# Side-chain swaps in an antibody Fv against a DUF6794 domain-containing protein

Target, a DUF6794 domain-containing protein: MNKFLTPDEIAAVVFSRMNESDLNAVRTDAPTAEDMIRYHHGIGTSIRNEFGLWDAGNPHVKVDAAPNAQGVIDDPMFPDQVSHEILKKVWALVQTKTAA

Starting Fv (heavy chain H:, light chain L:, each numbered sequentially; target residues unprefixed): VH: EVQLQESGPSLVKPSQTLSLTCSVTGDSKSSYDVSWIRKFPGNKLEYMGYIELFSYIYYHPSLKSRISITRDTSKNQHYLQLSSVTTEDTATYYCANVSGDYWGEGTLVTVSA VL: DIVLTQSPATLSVTPGDSVSLSCRASQSVYNELHWYQQKSHESPRLLIKYASTRASGIPSRFSGSGSGTDFTLSINSVETEDFGMYFCQQEKDNDVTFGGGTKLEIK

This is the structural model for those sequences.
């Protein structure tokens, strides 16, 4: 039983919820995909919680990833990095939609 | 360079609605993602809630029946309403961006008969 | 609600001392824990985000460590400007809460 959406599916769901004001905010405040990090604390937290990114049974994450020598967890499958990649996918979807 | 400033009444009577405005100036990066926090007498902080992208709204469970957070992005303003206040709502109210990098100066609101 | 318990409630030190402040969560918050400083008559100031990352402009004498339920803020060689309140905050499960704070005061 696969109860976890893929990062692409999650991005599509998040994008489908955005109204015109949300689209304009992203266009204005995140000129590059990497600038989506500004949303990590708020919307990113909601993504991690709503879509099960903290669930050890989720095959798209690695919640127990080990920290590096500096004490930072930088594994690309750690929930923080997965949610950031999801936000960058949302950014890309925003770029495909013409402002109304 | 981003500045947040709370405004509104400093005295509210019990059972009334507390209404505050947060005005955001400078770099507009934080105009869409504001949170509200209050500090009670005795140095206790409570995260009240926020509004962010795609109109996502979080409210602290203890306030959920009485709180409303809204925004007007054309004015760079965010609004807090807290209904049915009691003296226990006396606190300094802050607005901040959601990531916590920028805070307003805070405004003391006293709820007193 | 996830309860954050900070200890000690008050810590009296002399400038130049190194100190550690504790924050314990009632359940795992992974790395979703942040530290704030608040001096008298000032707004809170973000020090450490995600357990161990210093916020922009924060001096290197501040460091954070821990994950899960046990977190520590360390201040190496306390300066006179560091006295005030220190709060931890978590945001797991959108149930954002603060700890009760630790007051750092001059001995």
């Amino acid at each position: 039983m696969n109860k976890f959406l893929t990062p692409d599916e999650i991005a599509a769901v998040v994008f489908s919820r955005m109204n015109e004001s949300d689209l304009n905010a992203v266009r204005t405040d995140a000129p590059t995909a990497e600038d989506m990090i500004r949303y990590h604390h708020g919307i990113g937290t909601s993504i991690r919680n709503e879509f099960g990114l903290w669930d050890a049974g989720n095959p798209h994450v690695k919640v127990d990833a080990a920290p590096n020598a500096q004490g930072v967890i930088d594994d690309p499958m750690f929930p923080d990095q997965v949610s950031h990649e999801i936000l960058k996918k949302v950014w890309a979807l925003v770029q495909t939609k013409t402002a109304a | 360079e981003v500045q947040l400033q709370e405004s509104g009444p400093s005295l509210v009577k019990p059972s009334q609605t507390l209404s505050l405005t947060c005005s955001v100036t400078g770099d507009s990066k934080s105009s869409y993602d504001v949170s509200w926090i209050r500090k009670f007498p005795g140095n206790k902080l409570e995260y009240m809630g926020y509004i962010e992208l795609f109109s996502y709204i979080y409210y602290h469970p203890s306030l959920k029946s009485r709180i409303s957070i809204t925004r007007d992005t054309s004015k760079n303003q965010h609004y807090l309403q807290l209904s049915s206040v009691t003296t226990e709502d006396t606190a300094t109210y802050y607005c901040a961006n959601v990531s916590g990098d920028y805070w307003g100066e805070g405004t003391l609101v006293t709820v007193s008969a | 609600d996830i309860v954050l318990t900070q200890s000690p409630a008050t810590l009296s030190v002399t400038p130049g001392d190194s100190v550690s402040l504790s924050c314990r969560a009632s359940q795992s918050v992974y790395n979703e824990l942040h530290w704030y400083q608040q001096k008298s008559h000032e707004s809170p100031r973000l020090l450490i985000k995600y357990a161990s990352t210093r916020a922009s402009g924060i001096p290197s004498r501040f460091s954070g460590s821990g994950s899960g339920t046990d977190f520590t803020l360390s201040i190496n060689s306390v300066e006179t400007e560091d006295f005030g309140m220190y709060f931890c905050q978590q945001e797991k499960d959108n149930d954002v809460t603060f700890g009760g704070g630790t007051k750092l005061e001059i001995k």

All structures and binding effects are computed estimates, untested by experiment.

## S to G at position H:99

Predicted affinity after this swap is essentially unchanged. Glycine removes a hydroxyl-bearing side chain from CDR-H3, but neither version docks reliably enough to assign contacts. The starting design remains the parent sequence.

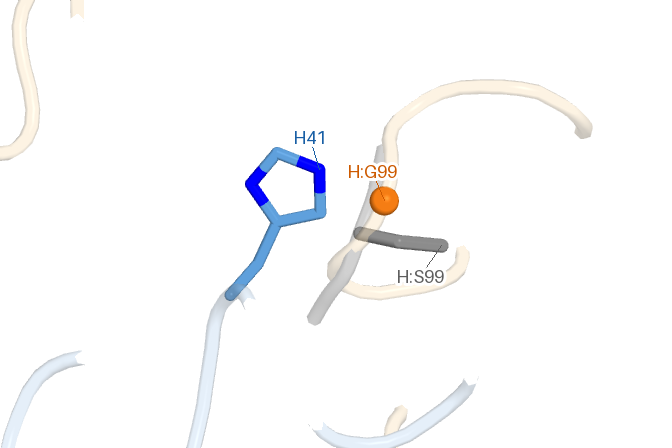
S to G at position H:99 near target H41, with the old side chain gray, the new orange and the target blue. Only one of the repeated predictions is pictured each time, with dashes for its possible hydrogen bonds; the text follows the consensus of the predictions, so the two can differ.

## S to G at position H:99 and A to E at position L:55

This variant is predicted to improve binding and becomes the parent sequence. A defined pose emerges, with H:G99 grazing target H41 and L:E55, in CDR-L2, making no lasting contact. Since the glycine alone changes little, the glutamate probably contributes, though the contacts do not show how.

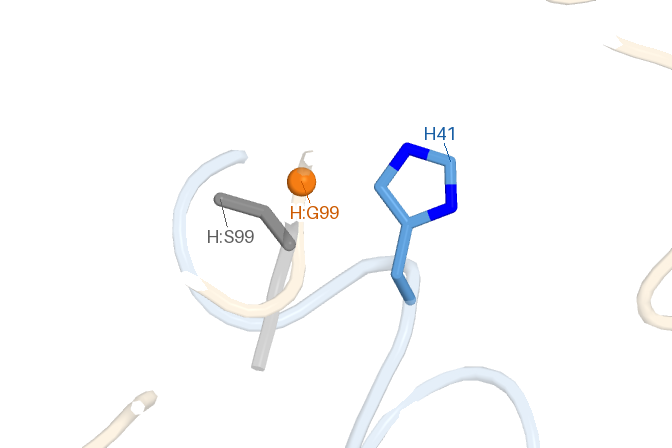
S to G at position H:99, with target H41.

## Y to N at position H:32 and Y to W at position H:56

The modeled effect is reduced binding. In the parent sequence, H:Y32 brushes D29 and R38, while H:Y56 hydrogen-bonds to R17 and lies against I43 and S46. The variant has no reliable pose. Tryptophan is bulkier and lacks tyrosine's hydroxyl, but either swap could be responsible.

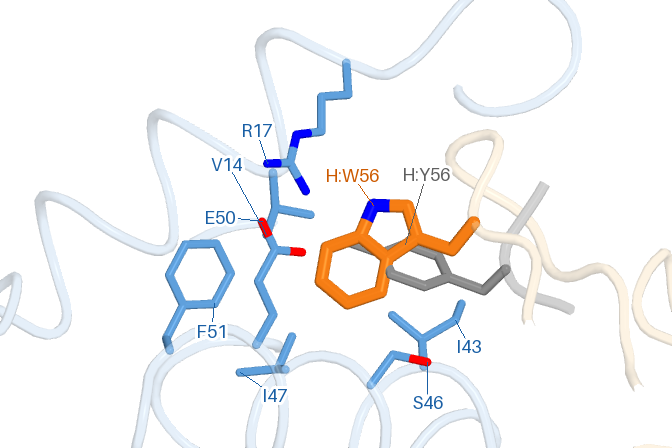
Y to W at position H:56, with target V14, R17, I43 and S46.

## D to S at position L:93

Relative to the parent sequence, this swap greatly strengthens the predicted association, and it is retained. In CDR-L3, aspartate only skims N49, and serine skims T45 and N49. Elsewhere, L:N31 gains packing against I73, while L:E32 loses its salt bridge to R48 and L:Y50 its contacts with H40 and H41.

These exchanges hardly explain so large a gain. One possibility is that a carboxylate sheds water here without finding a compensating partner, a cost that small, neutral serine avoids.

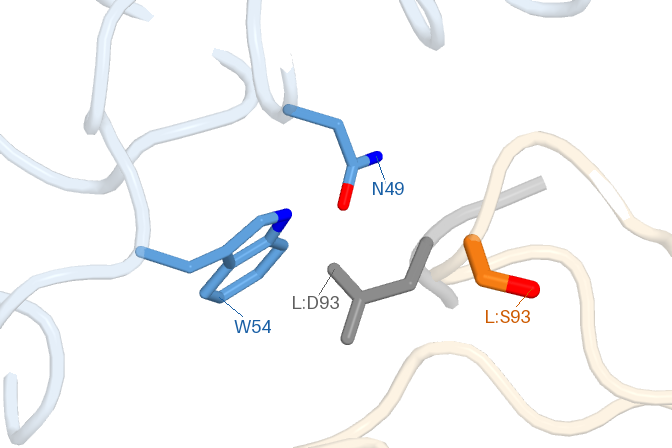
D to S at position L:93, with target N49 and W54.

## Y to D at position H:32 and S to D at position H:55

These swaps leave the Fv a much weaker predicted binder, without a dependable pose. Previously, H:Y32 rests against D29 and H:S55 hydrogen-bonds to D22. Both new aspartates would face acidic residues, so repulsion is plausible at either site.

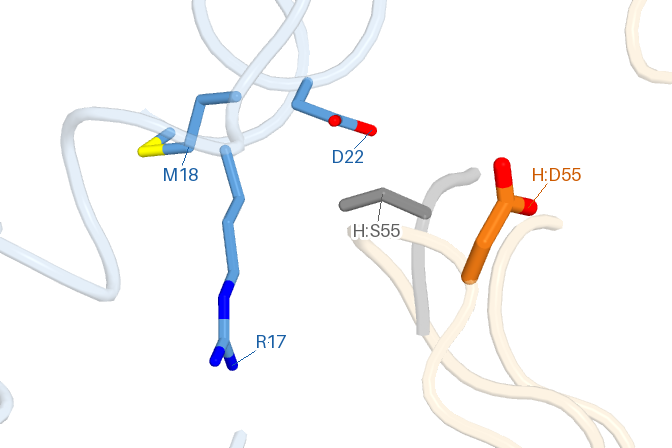
S to D at position H:55, with target R17, M18 and D22.

## Y to W at position H:50 and S to G at position H:55

Predicted affinity after these CDR-H2 swaps is reduced. H:Y50 packs against G42 and hydrogen-bonds to its backbone, whereas tryptophan only grazes G42 and S46. H:G55 gives up serine's hydrogen bond to D22. New packing elsewhere against A25 apparently cannot offset the removal of two hydroxyls.

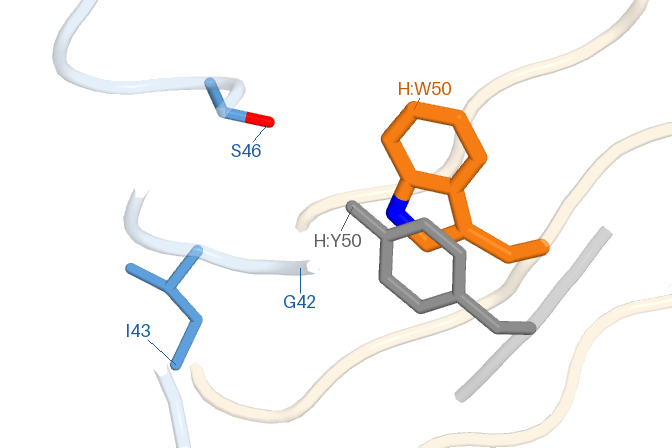
Y to W at position H:50, with target G42, I43 and S46.

## Y to R at position H:56 and K to Y at position L:92

This variant is expected to reduce binding. H:R56 trades tyrosine's packing on V14 and I43 for a salt bridge to E50, but also approaches the like-charged R17. L:Y92 preserves lysine's backbone hydrogen bond to N49 and its packing on W54. The heavy-chain swap is therefore the likelier cause, although it is not isolated.

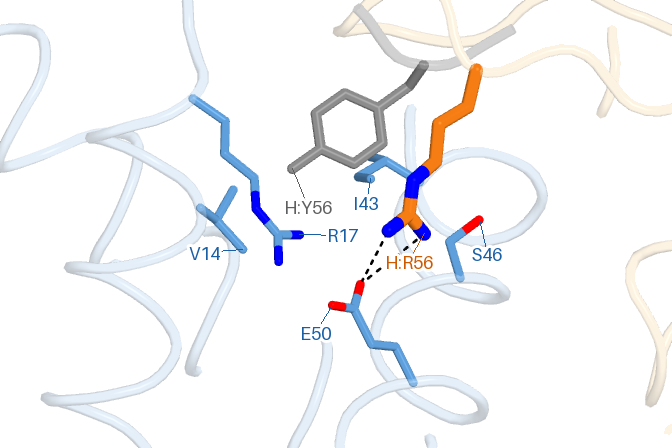
Y to R at position H:56, with target V14, R17, I43 and E50.

## E to V at position H:52 and E to K at position L:32

The computed effect on target engagement is a reduction. H:E52 lies against Y39, G42 and I43 and hydrogen-bonds to the I43 backbone; valine keeps only the I43 packing. L:K32 turns an unfavorable approach to D80 into a salt bridge but loses contact with W54. H:Y50 also releases G42. The better charge pairing seems insufficient to repay these losses.

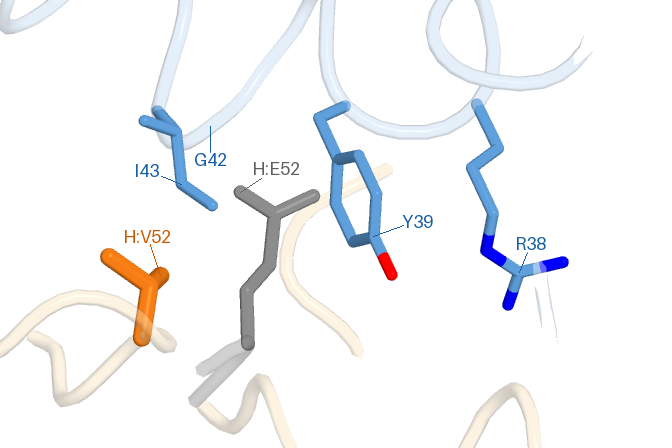
E to V at position H:52, with target Y39, G42 and I43.

## L to F at position H:53 and N to G at position L:94

Against the parent sequence, this pair greatly weakens the predicted association, and no reliable pose remains. H:L53 sits against D22, Y39 and I43, where phenylalanine may be too large. Glycine cannot reproduce the side-chain hydrogen bonding of L:N94, whose partner is S46. The two effects cannot be separated.

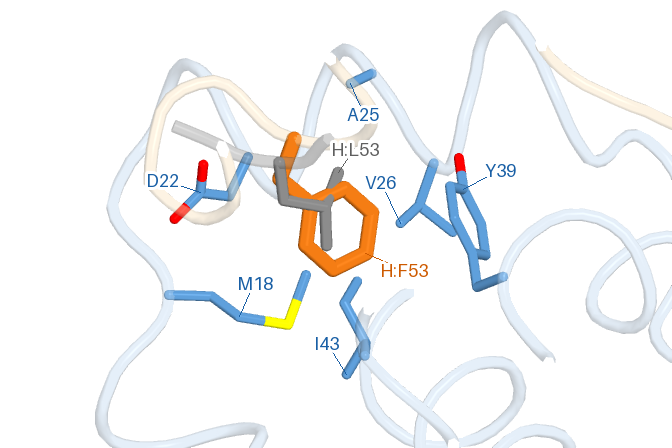
L to F at position H:53, with target D22, Y39 and I43.

## V to A at position H:98 and K to R at position L:92

These swaps leave a far weaker binder in the model. H:A98 still contacts H41 and L:R92 still contacts W54, but the backbone hydrogen bond from L:92 to N49 disappears. The pose shifts, breaking the H:Y50 bond to G42 and the H:Y56 packing on V14. Even conservative swaps can apparently unsettle the wider interface.

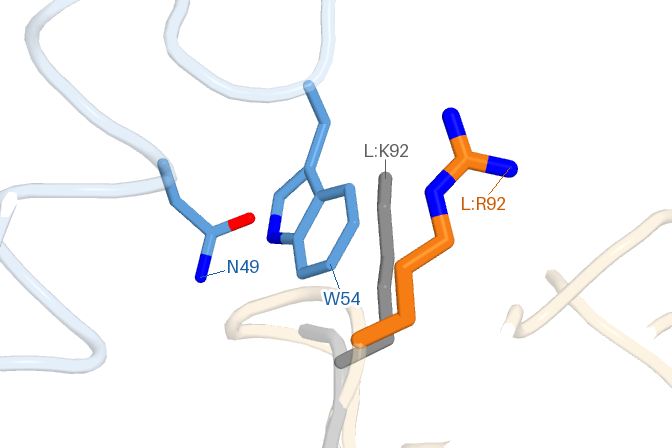
K to R at position L:92, with target N49 and W54.

## D to E at position H:33

Predicted affinity after this CDR-H1 swap is lower. Aspartate grazes R38, whereas glutamate grazes Y39. L:Y50 gains a hydrogen bond to H41, but H:Y50 loses its bond to G42 and H:Y56 leaves V14. With the charge unchanged, the extra methylene presumably disturbs the neighboring fit.

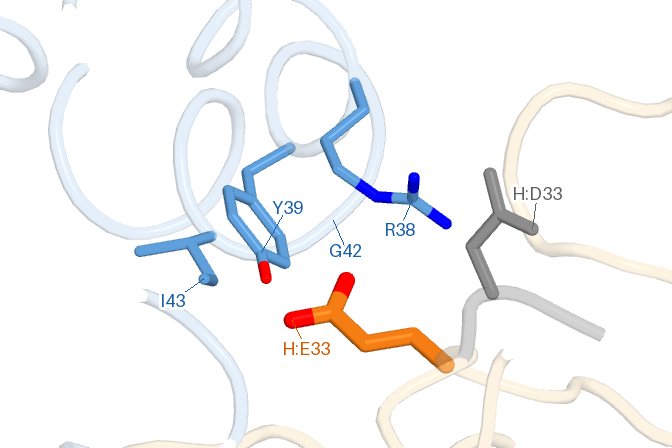
D to E at position H:33, with target R38 and Y39.

## L to G at position H:53 and N to R at position L:31

This variant is predicted to improve binding and becomes the parent sequence. H:G53 gives up leucine's packing and only brushes D22, A25 and Y39. Meanwhile, H:F54 gains packing against M18 and V26, and H:D33 forms a salt bridge with R38. In CDR-L1, the longer L:R31 adds P67 to asparagine's contacts with I73 and F78.

Glycine may let the neighboring phenylalanine settle, while arginine's aliphatic stem may suit the hydrophobic loop residues. Neither swap can be credited alone.

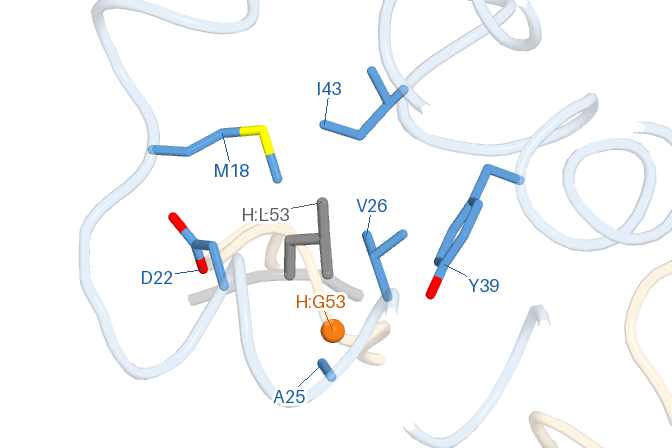
L to G at position H:53, with target M18, D22, V26 and Y39.

## V to I at position H:98

Modeled target engagement is comparable to that of the parent sequence, which stays in place. Both branched side chains lie against H41, and L:T53 gains packing on V72. The extra carbon appears tolerated but brings no clear benefit.

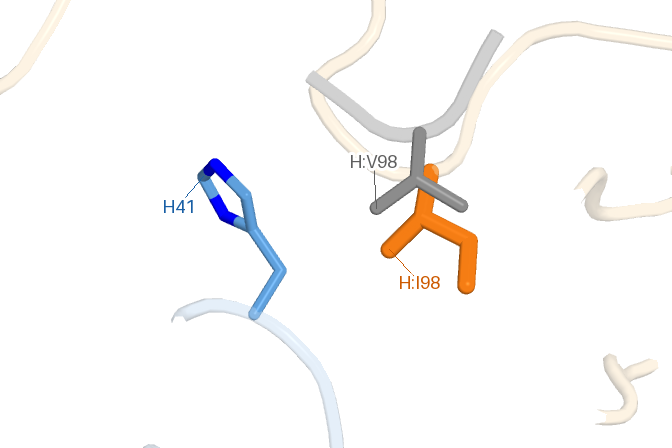
V to I at position H:98, with target H41.

## G to E at position H:53

Relative to the parent sequence, this swap weakens the predicted association. Glutamate packs against A25 and Y39 more than glycine does, but brings its charge near D29. H:F54 gains V14 and loses M36, and L:S52 loses packing on G71. Repulsion and a displaced phenylalanine may both contribute.

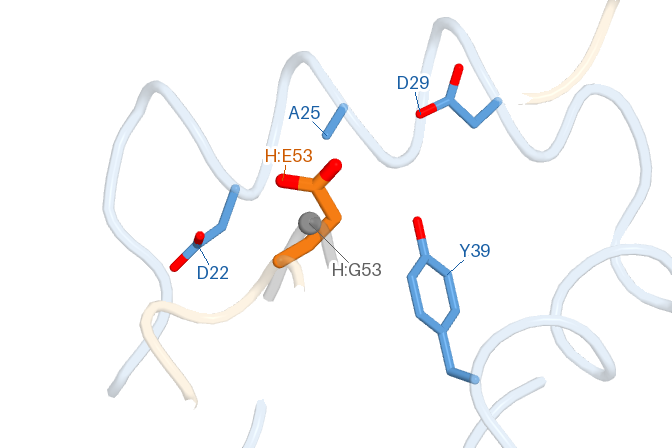
G to E at position H:53, with target D22, A25, D29 and Y39.

## S to T at position H:30 and G to F at position H:100

These swaps leave an about equally good predicted binder, and neither is kept. Neither position contacts the target consistently before or after, which probably explains why even an added aromatic ring matters so little.

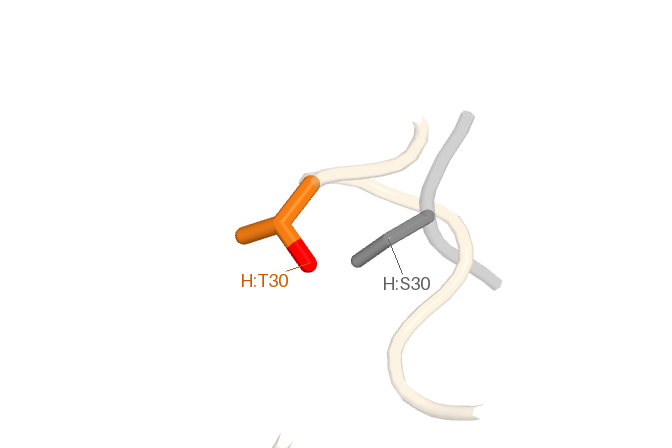
S to T at position H:30, with no target residue near enough to draw.

## S to T at position H:30 and D to E at position H:33

Computed affinity after this pair is reduced. H:T30 again makes no lasting contact, while H:E33 exchanges aspartate's salt bridge with R38 for a glancing touch. H:S55 also loses both hydrogen bonds to D22. Glutamate is the likely cause, given its earlier result alone.

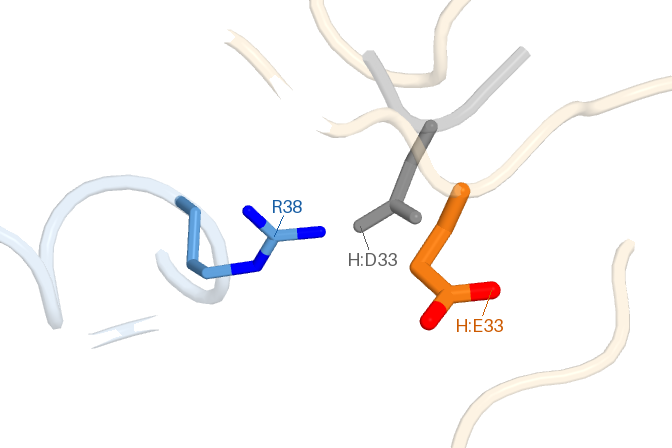
D to E at position H:33, with target R38.

## Y to R at position L:30

This variant is predicted to reduce binding sharply. Tyrosine both packs against W54 and hydrogen-bonds to its backbone. Arginine touches W54 and V63 but loses that bond, and the distant H:D33 salt bridge with R38 also breaks. The rigid ring and its hydroxyl may help position the whole Fv.

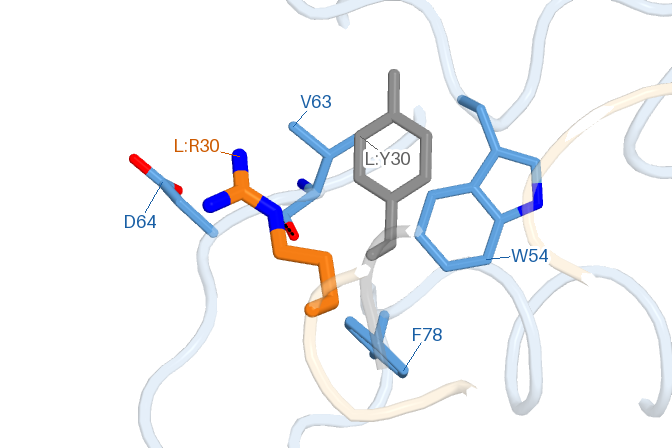
Y to R at position L:30, with target W54 and V63.

## G to L at position H:53 and S to D at position L:93

The predicted effect of this double reversion is a large loss of binding. H:L53 packs against A25 and Y39, while L:D93, like serine, merely skims T45 and N49. The H:D33 salt bridge and the L:R31 contact with P67 disappear. The result agrees with the earlier preference for serine at L:93, but leaves leucine's share unresolved.

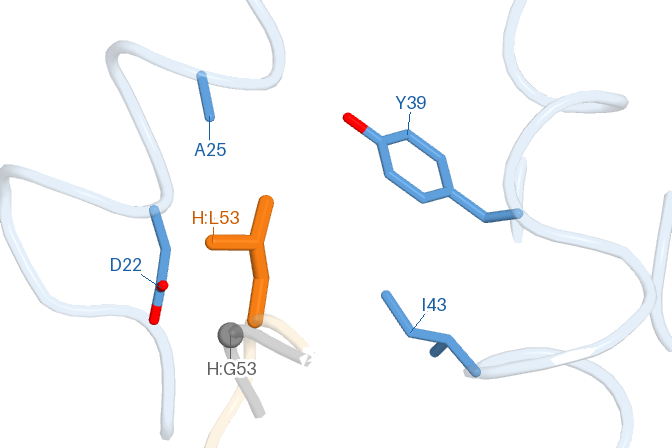
G to L at position H:53, with target D22, A25, Y39 and I43 and the old binder superposed on the new pose.

## What the target wants from a binder

The best design carries H:G53, H:G99, L:R31, L:E55 and L:S93. It docks confidently in the model and is predicted to bind far better than the starting Fv.

Final sequence: VH: EVQLQESGPSLVKPSQTLSLTCSVTGDSKSSYDVSWIRKFPGNKLEYMGYIEGFSYIYYHPSLKSRISITRDTSKNQHYLQLSSVTTEDTATYYCANVGGDYWGEGTLVTVSA VL: DIVLTQSPATLSVTPGDSVSLSCRASQSVYRELHWYQQKSHESPRLLIKYASTRESGIPSRFSGSGSGTDFTLSINSVETEDFGMYFCQQEKSNDVTFGGGTKLEIK

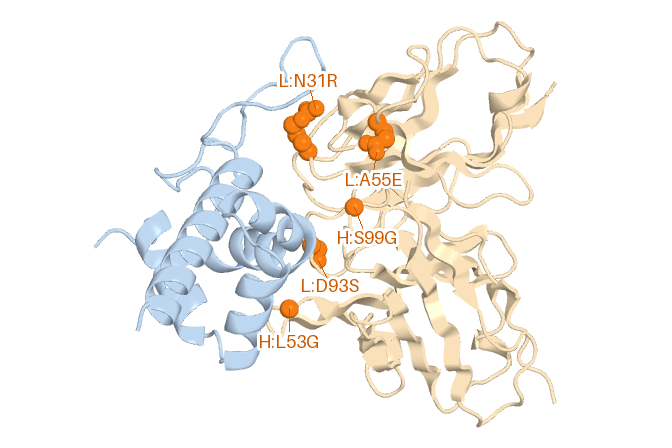
The final complex, with the target pale blue, the binder pale orange and side chains that differ from the start as orange spheres.

On the heavy chain, the predictions favor aromatic packing and short polar contacts against the target's helices. H:F54 covers M18, V26, M36, Y39 and I43, with the small H:G53 beside it. H:Y50 and H:Y56 rest on G42 and I43, and H:E52 hydrogen-bonds to the I43 backbone. H:S55 offers D22 a hydroxyl, H:D33 pairs with R38, and valine or isoleucine at H:98 meets H41.

On the light chain, they favor L:Y30 and L:K92 against W54, the long L:R31 across P67, I73 and F78, and a small neutral residue at L:93. Hydrogen bonds complete the interface: L:K92 to N49, L:N94 to S46, L:E91 to H41, L:Y50 to H40, and L:S52 and L:T53 to the G71 backbone.

Single swaps argue against aspartate at L:93, arginine at L:30 and glutamate at H:33 or H:53. Paired swaps suggest, less firmly, keeping acids away from D22 and preserving the tyrosines at H:50 and H:56. In these models, a new salt bridge is a poor trade when it costs established packing and backbone hydrogen bonds.